# Designing a minibinder against a Phaeobacter helix-turn-helix protein

The target is a putative helix-turn-helix protein from the bacterium Phaeobacter, possibly one domain of it. Proteins of this family typically bind DNA.

Target sequence: MGRKSEDLLVGIGARLAITRNEIGLSQADMAQVIGVSLRAYHSYEKGYRGLPIEALVALHEKFKSDVNWILLGVKSARVEHDIEALQEFETSLDRYLAGQGITIKSEKRGAIVARWYRSLTDGKEIQMEDVYTWIELLKE

The site is mostly helical and strongly charged. Arg3, Glu6 and Asp7 lie near one end, and Glu22, His42, Lys46 and Lys75 line other parts. Between them are small or greasy patches around Val10, Gly11, Ala14, Ala17 and Ile18.

The binder is a 71-residue minibinder with three helices meeting the target.

Starting design: SRNLSPGERRELRYKVSKKLARELGLEPGSREWKALRGVFMNDPDMSDDDVFHHRRVLERRGVDVDALDDD

Here is the predicted structure of the unmutated complex.
């Protein structure tokens, strides 16, 4: 294996090990979950072999792992954008409720935030007027 | 090199993990930085042979694993 390929695969392997440690699984458990043999998994973490695409997909689907970070060492920009959008939404929601004198139960407030987040992840542009309609429907 | 005391073994794992974290660009104290430390220091799946493997890789990249000024 050439030095350039080894350097790349070692980085991927180390970030994979970090990911597994954060999830709290043994190598054997992780190998089983992502559908590879333990021997293959061990070789991925040491950087002897490249992690197959199917294993990366499994990591994302089962644990929401940041595949971009595992491969490249760079956090997904979309996650950062979603966090900023959530902060702005929470601020706007609180301001609206206070300005209207509306009190809603915590579970209903949570449902509004969850509905907003699902729309965001589906790529829909949500207007605050739509959210105000949702609030009127949930007040009861 | 394979005849390390428990203290020397712990010190080697610490040094290797710290240099690897730096080579990966992990921010000191970050969640990822701490997780890598945990893999080297506390993960039963990280064998001594695995640690020596990482030491060799770092040394081939020109990293002096035994350099003392990285704390």
């Amino acid at each position: 294996m050439g030095r350039k390929s080894e350097d790349l695969l070692v980085g991927i392997g180390a970030r994979l090990a970090i990911t597994r440690n954060e999830i709290g699984l043994s190598q054997a458990d992780m190998a089983q979950v992502i559908g590879v043999s333990l021997r293959a998994y061990h070789s991925y973490e040491k950087g002897y072999r490249g992690l197959p695409i199917e294993a990366l997909v499994a990591l994302h689907e089962k644990f929401k792992s940041d595949v971009n970070w595992i491969l490249l060492g760079v956090k997904s920009a979309r996650v950062e954008h979603d966090i900023e959008a959530l902060q702005e939404f929470e601020t706007s929601l609180d301001r609206y409720l206070a300005g209207q004198g509306i009190t809603i139960k915590s579970e209903k407030r949570g449902a509004i935030v969850a509905r907003w987040y699902r729309s965001l992840t589906d790529g829909k542009e949500i207007q605050m007027e739509d959210v105000y309609t949702w609030i009127e429907l949930l007040k009861e | 090199s394979r005849n390390l005391s428990p203290g020397e073994r712990r010190e080697l794992r610490y040094k290797v993990s710290k240099k690897l974290a730096r080579e990966l660009g992990l921010e000191p104290g970050s969640r990822e930085w701490k997780a890598l430390r945990g893999v080297f220091m506390n993960d039963p799946d990280m064998s001594d042979d695995d640690v020596f493997h990482h030491r060799r890789v770092l040394e081939r990249r020109g990293v002096d694993v035994d350099a003392l000024d990285d704390d």

Each mutant below was built on the current lead, which changed only when a mutant beat it. Structures and outcomes alike are computed; nothing here was measured in a laboratory.

## 1. Leucine 20 to lysine, histidine 53 to glutamine

Computed binding went down sharply for this mutant, so the starting design stayed the lead. In that design, His53 on helix 3 hydrogen-bonded through its side chain to the backbone of target Lys46 and lay against Lys46 and Tyr48. Leu20 on helix 1 only grazed Ala14. The mutant's placement was too uncertain to read new contacts. Losing the histidine's contacts may have hurt, but the substitutions were not separated.

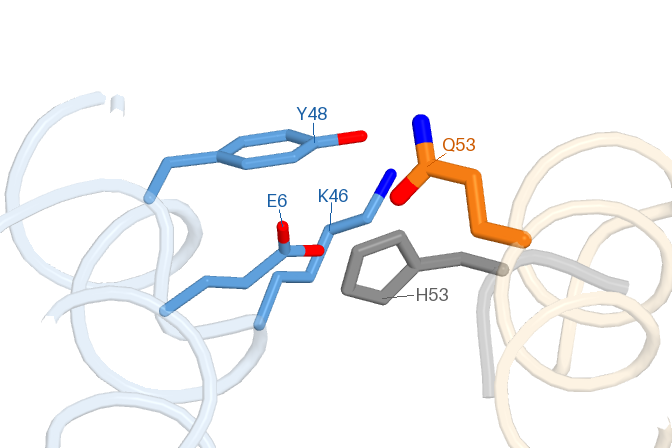
Histidine 53 to glutamine near target residues Glu6, Lys46 and Tyr48, with the old side chain gray, the new one orange and the target blue. Throughout, dashed lines are the polar contacts of just the one model drawn; only those that persist from model to model count as bonds in the text.

## 2. Valine 57 to leucine, arginine 60 to tryptophan

Computed binding hardly moved, and the lead was kept. Both positions are on helix 3. Leu57 held the same greasy contact with Val10 that valine had made. Arg60 had paired with Glu6 and hydrogen-bonded to Arg3 through its own backbone; Trp60 found no lasting partner. Perhaps the Glu6 pairing contributed little here, although a benefit from Leu57 could have masked a loss.

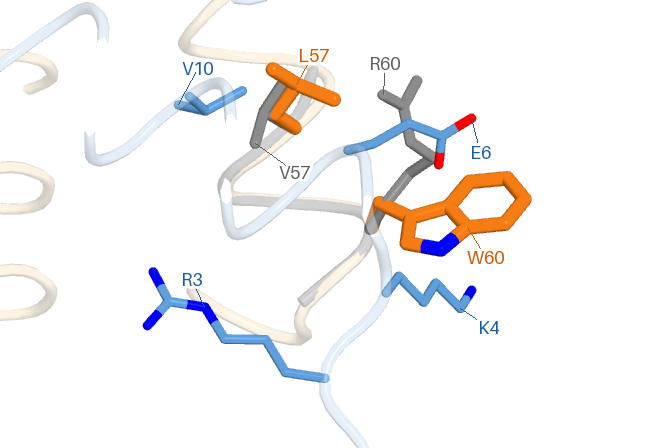
Valine 57 to leucine and arginine 60 to tryptophan, near target residues Arg3, Lys4, Glu6 and Val10.

## 3. Aspartate 50 to lysine, arginine 61 to tyrosine

This pair of helix 3 substitutions sent computed binding sharply down, leaving the lead unchanged. Asp50 had formed a salt bridge with Lys46 and a hydrogen bond with His42, while Arg61 had paired with Asp7 and rested on Arg3. The mutant had no reliable modelled position. A likely problem is that Lys50 brings positive charge towards a positive Lys46, though Tyr61 may share the blame.

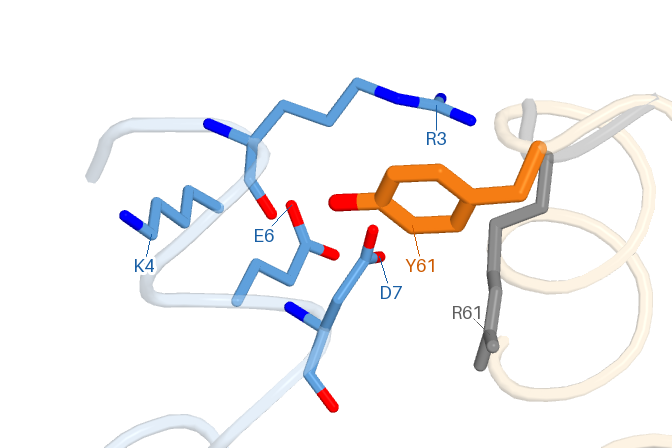
Arginine 61 to tyrosine near target residues Arg3, Lys4, Glu6 and Asp7.

## 4. Alanine 35 to asparagine, aspartate 50 to lysine

Again computed binding dropped a long way, and the lead stood. Ala35, on helix 2, had nestled against Ile18 and Glu22. Lys50 returned in this mutant with a different partner, and once more the model could not place the binder dependably. The same charge clash with Lys46 would fit both results, but the effect of Asn35 remains unknown.

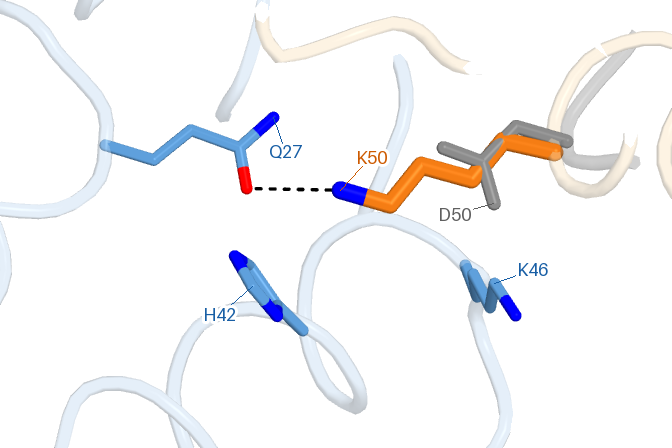
Aspartate 50 to lysine near target residues Gln27, His42 and Lys46.

## 5. Alanine 35 to lysine, arginine 61 to aspartate

Here too the fall in computed binding was large, and the mutant was dropped. Ala35 had touched Ile18 and Glu22, and Arg61 had paired with Asp7. No trustworthy contacts could be read for the replacements. Asp61 would put a negative charge where the target already has one, a plausible cause of trouble, but Lys35 was never tested apart from it.

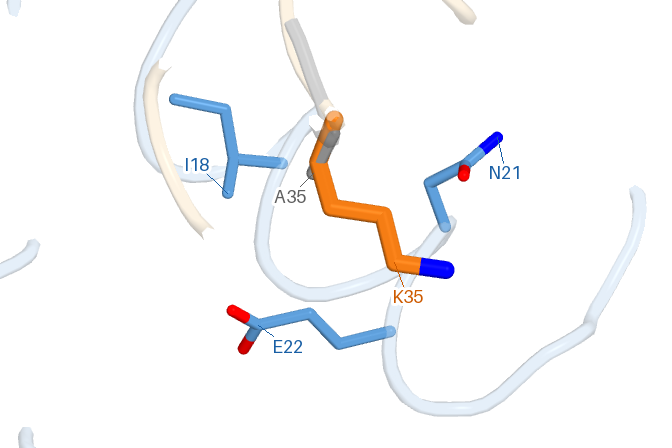
Alanine 35 to lysine near target residues Ile18, Asn21 and Glu22.

## 6. Leucine 24 to glutamate, arginine 31 to glycine

Computed binding went down, so the lead held. On helix 1, Leu24 had lightly touched Gly11, Ala14 and Arg15; Glu24 formed a salt bridge with Arg15. On helix 2, Arg31 had paired with Glu22, and Gly31, with no side chain to reach out, kept only a faint contact. Nearby Glu32 also lost its contact with Ile18. The new salt bridge apparently did not make up for the losses.

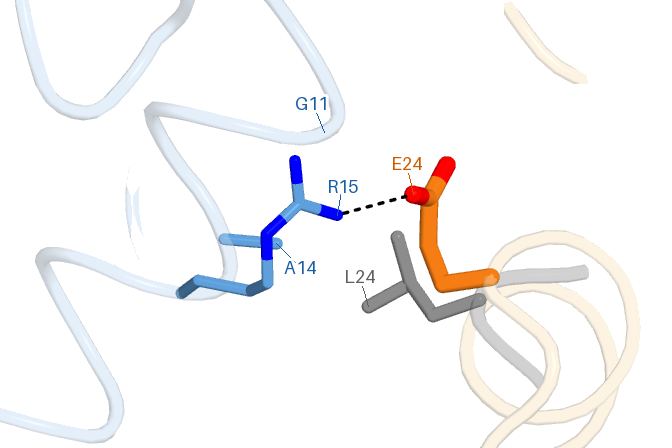
Leucine 24 to glutamate near target residues Gly11, Ala14 and Arg15.

## 7. Alanine 35 to glutamine, valine 57 to methionine

This mutant also lowered computed binding and was not carried forward. Gln35 still touched Ile18 but lost Glu22, while Met57 kept valine's contact with Val10. Elsewhere, His53 gained a hydrogen bond to Tyr48, and Glu32 moved away from both Ile18 and Glu22. The longer side chain at 35 may have disturbed a close-fitting stretch of helix 2.

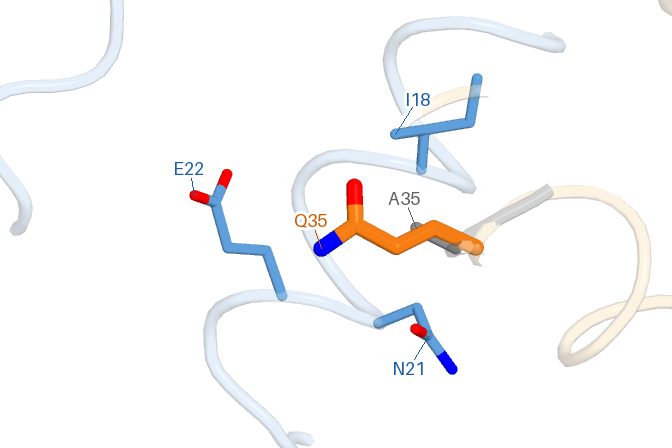
Alanine 35 to glutamine near target residues Ile18, Asn21 and Glu22.

## 8. Arginine 31 to leucine, histidine 53 to phenylalanine

Computed binding fell steeply, and the lead remained. Leu31 could not replace arginine's salt bridge with Glu22 and only skimmed that residue. Phe53 kept Tyr48 and reached Val10, but lost histidine's hydrogen bond to the Lys46 backbone. Both substitutions traded polar groups for greasy ones beside polar partners, which probably explains some of the drop; how much belongs to each is unclear.

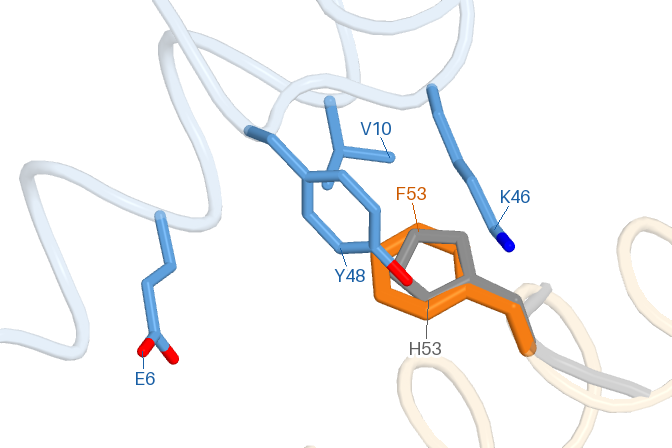
Histidine 53 to phenylalanine near target residues Glu6, Val10, Lys46 and Tyr48.

## 9. Alanine 35 to serine, glycine 38 to serine

Computed binding went up, and this mutant became the current lead, carrying both serines forward. On helix 2, Ser35 hydrogen-bonded to the backbone of Ile18 and to Asn21 while staying against Glu22. Ser38 also hydrogen-bonded to Asn21, which Gly38 had merely brushed. Small hydroxyl side chains seem to suit this tight, polar spot, though the two were never tried separately.

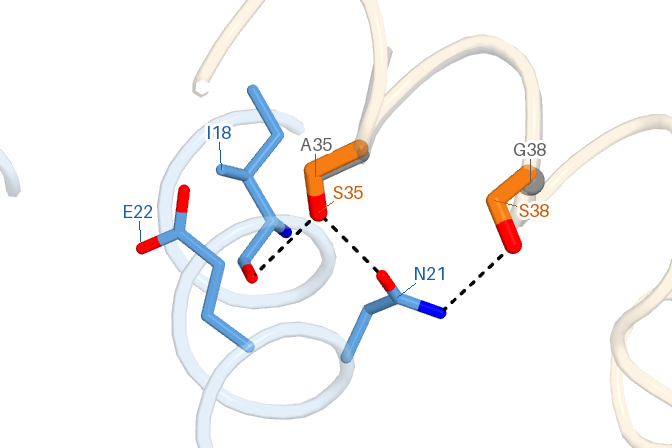
Alanine 35 to serine and glycine 38 to serine, near target residues Ile18, Asn21 and Glu22.

## 10. Aspartate 45 to glutamate, arginine 60 to isoleucine

Computed binding went down against the new lead, which stayed in place. Loop residue Glu45 kept aspartate's hydrogen bond to the Gln27 backbone, but sat near the binder's own Asp43, another negative charge. Ile60 lost the salt bridge with Glu6 and leaned on Arg3 instead, and Arg61 lost its pairing with Asp7. Since Trp60 had also lost Glu6 with little change, that loss alone is not a convincing explanation.

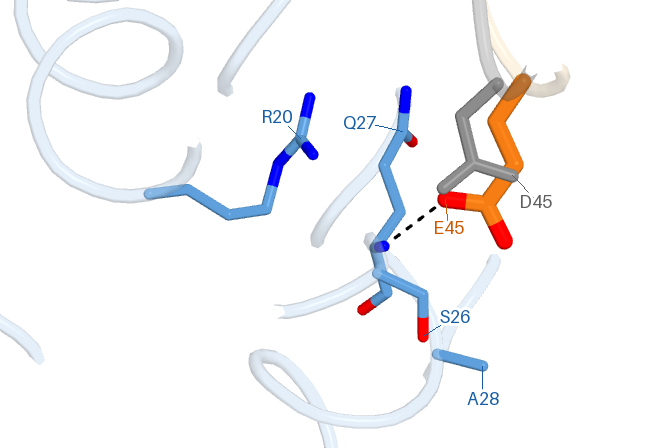
Aspartate 45 to glutamate near target residues Arg20, Ser26, Gln27 and Ala28.

## 11. Leucine 26 to isoleucine, aspartate 50 to glutamine

The result was lower computed binding, with no change of lead. Gln50 touched Glu45 and Lys46 but lost aspartate's salt bridge with Lys46 and its hydrogen bond with His42. Ile26, in a loop, kept a light touch on Ile18 and lost Trp69. His53 also drew back from Lys46. A neutral glutamine cannot match aspartate's charge pairing, the likeliest weakness here.

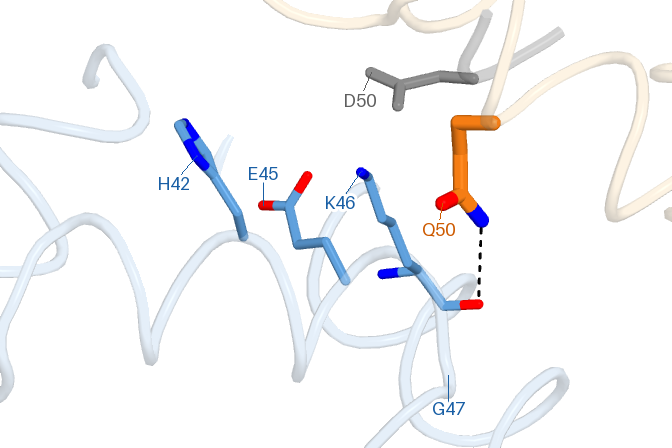
Aspartate 50 to glutamine near target residues His42, Glu45, Lys46 and Gly47.

## 12. Glutamate 23 to glutamine, arginine 61 to glutamine

Computed binding went up, and both glutamines joined the lead. Residue 23, on helix 1, had no lasting target contact before or after. On helix 3, Gln61 swapped arginine's salt bridge with Asp7 for a hydrogen bond, and neighboring Arg60 formed its own salt bridge with Asp7. Perhaps a polar, uncharged residue at 61 leaves Arg60 freer to supply the positive charge, but a contribution from Gln23 cannot be excluded.

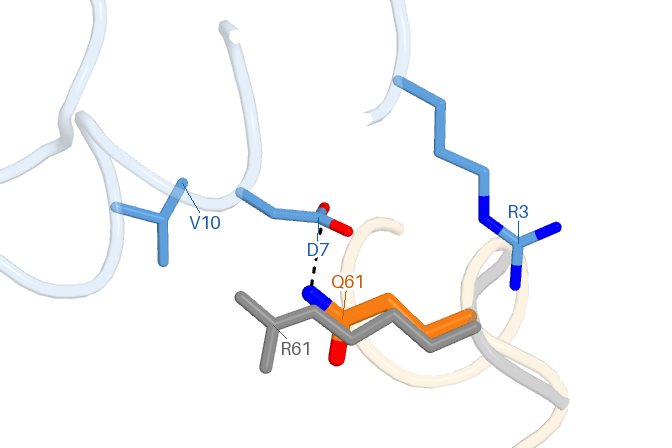
Arginine 61 to glutamine near target residues Arg3, Asp7 and Val10.

## 13. Serine 35 to phenylalanine, aspartate 45 to threonine

Computed binding went sharply down, so Ser35 and Asp45 stayed. Phe35 lay against Ala17, Ile18 and Asn21, yet serine's contact with Glu22 vanished, and Arg31 lost its salt bridge there. Thr45 gave up Gln27, its backbone bonding to Lys46 instead. A bulky ring may be too large for position 35, although the loop substitution could have added to the damage.

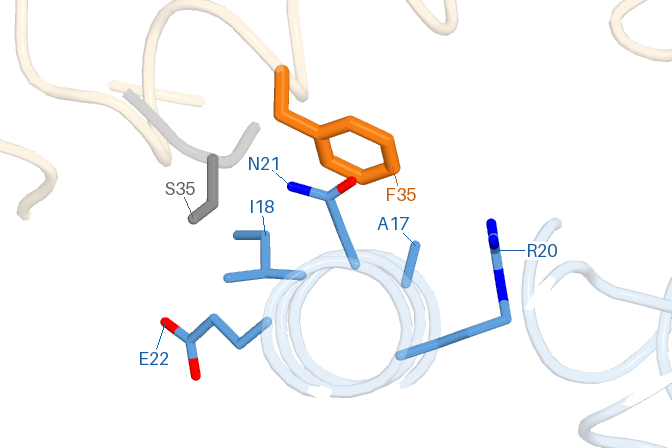
Serine 35 to phenylalanine near target residues Ala17, Ile18, Arg20, Asn21 and Glu22.

## 14. Serine 38 to arginine, glutamine 61 to histidine

Computed binding went down, and the lead kept its serine and glutamine. Yet Arg38 still hydrogen-bonded to Asn21, and His61 still bonded to and touched Asp7, just as the earlier residues had. The listed contacts do not explain the decline.

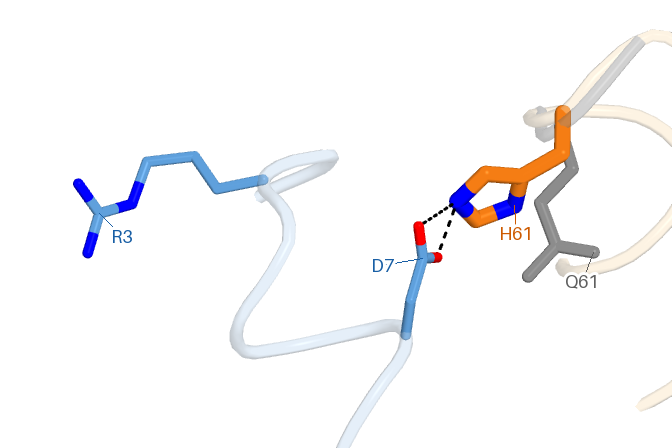
Glutamine 61 to histidine near target residues Arg3 and Asp7.

## 15. Arginine 2 to proline, histidine 54 to phenylalanine

Computed binding went up, and the mutant took over as lead with both substitutions. Residue 2, in the loop before helix 1, touched nothing steadily in either version. On helix 3, His54 had only skimmed Val10, whereas Phe54 settled firmly against it. Arg60's backbone also hydrogen-bonded to Arg3. A greasy aromatic ring is a natural match for valine, though Pro2 was not tested alone.

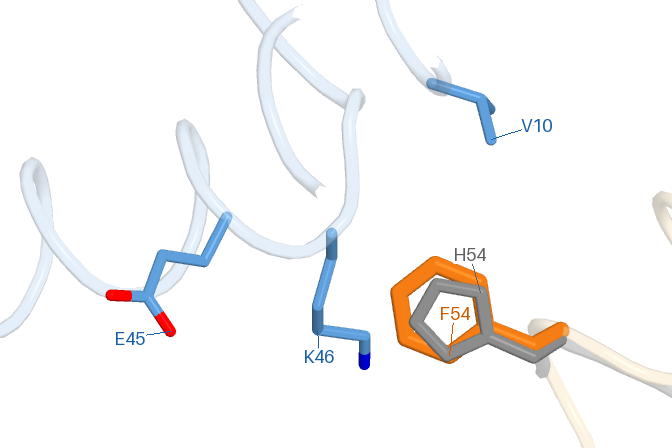
Histidine 54 to phenylalanine near target residues Val10, Glu45 and Lys46.

## 16. Leucine 24 to glutamate, aspartate 43 to asparagine

Computed binding went down, and the lead was retained. Glu24 again paired with Arg15, but lost leucine's contact with Ala14. In the loop after helix 2, Asn43 exchanged aspartate's salt bridge with Arg20 for a hydrogen bond to Asn21. Ser35 and Ser38 each lost a hydrogen bond as well. Losing the charge at 43 may matter, but the changes are too widespread to assign.

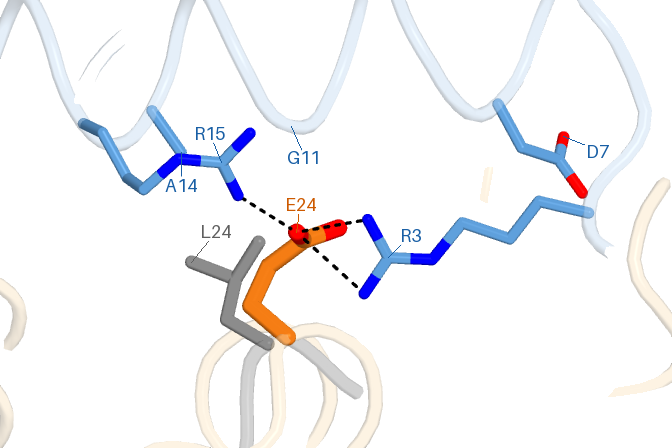
Leucine 24 to glutamate near target residues Arg3, Asp7, Gly11, Ala14 and Arg15.

## 17. Serine 35 to tyrosine, aspartate 45 to glutamate

A steep decline in computed binding left the lead untouched. Tyr35 lay against Ile18, Asn21 and Glu22 but made neither of serine's hydrogen bonds. Glu45 preserved the contacts with Gln27. Farther off, Leu24 lost Ala14 and Asp50 lost its bond to His42. Tyrosine's size is a reasonable suspect, as phenylalanine's was.

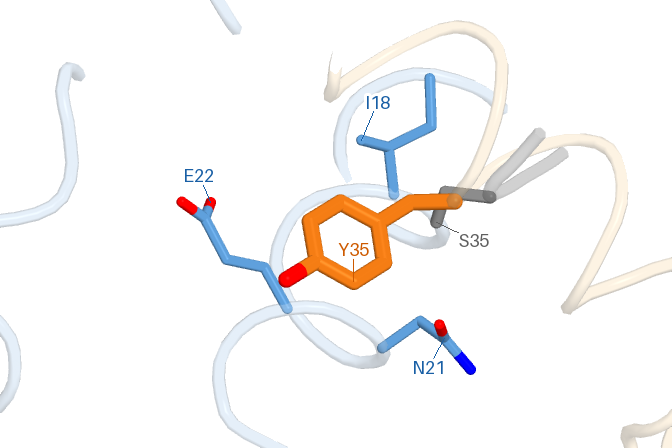
Serine 35 to tyrosine near target residues Ile18, Asn21 and Glu22.

## 18. Arginine 31 to leucine, leucine 36 to valine

Computed binding again went far down, and the lead did not change. Leu31 lost the salt bridge with Glu22, as before. Val36, also on helix 2, still rested on Ile18, while Ser35 lost its bond to the Ile18 backbone. The missing positive charge at 31 is the likelier cause, without being proven.

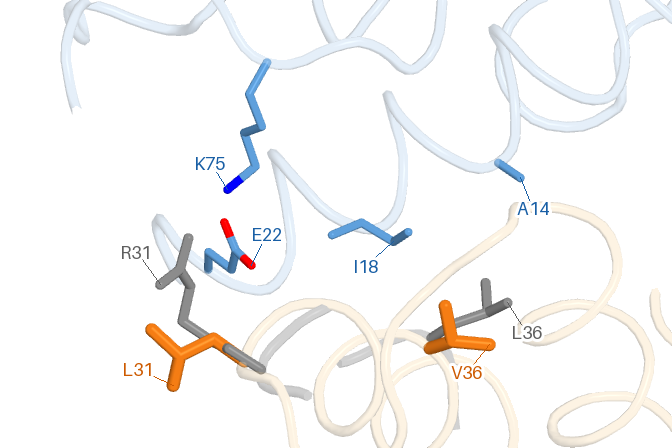
Arginine 31 to leucine and leucine 36 to valine, near target residues Ala14, Ile18, Glu22 and Lys75.

## The final design

The overall best is the mutant from trial 15, with computed binding far above the starting design's. It combines proline 2, glutamine 23, serine 35, serine 38, phenylalanine 54 and glutamine 61.

Final design: SPNLSPGERRELRYKVSKKLARQLGLEPGSREWKSLRSVFMNDPDMSDDDVFHFRRVLERQGVDVDALDDD

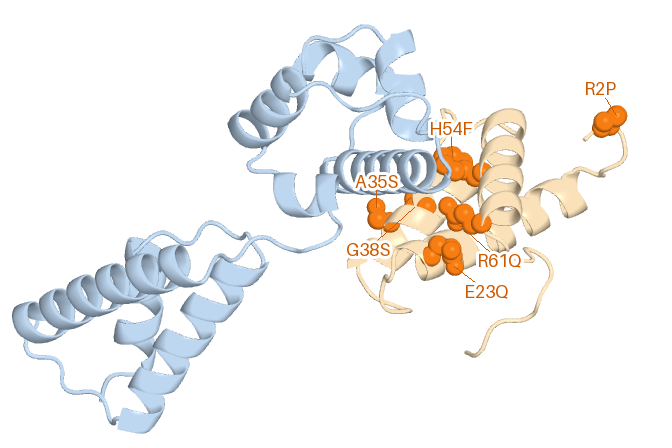
The whole final complex, with the target pale blue, the binder pale orange and the side chains that differ from the start shown as orange spheres.

## What this target wants from a binder

The predictions favor a binder that answers the target's charges and stays slim where helix 2 comes close. Position 31 wants arginine, facing Glu22: glycine and leucine there always accompanied a decline. Position 50 wants aspartate, facing Lys46 and His42; lysine came with large drops, glutamine with a lesser one. Position 53 favors histidine, which reaches both the Lys46 backbone and Tyr48.

Position 35 wants something small, with serine the best seen; larger side chains all came with losses. Serine also served at 38. Position 24 favors leucine beside Gly11 and Ala14, since glutamate lost out twice despite pairing with Arg15. Around Val10, greasy side chains fit at 54 and 57. In the loop, aspartate is the safer choice at 43, near Arg20, and at 45, near Gln27.

Glutamine at 61 looks best beside Asp7, while the need for arginine at 60 is unsettled. What to avoid is clearer: positive charge near Lys46, negative charge near Asp7, and bulk at 35. Because every mutant carried two substitutions, these are preferences to test singly, and whether any of these designs truly binds is still unknown.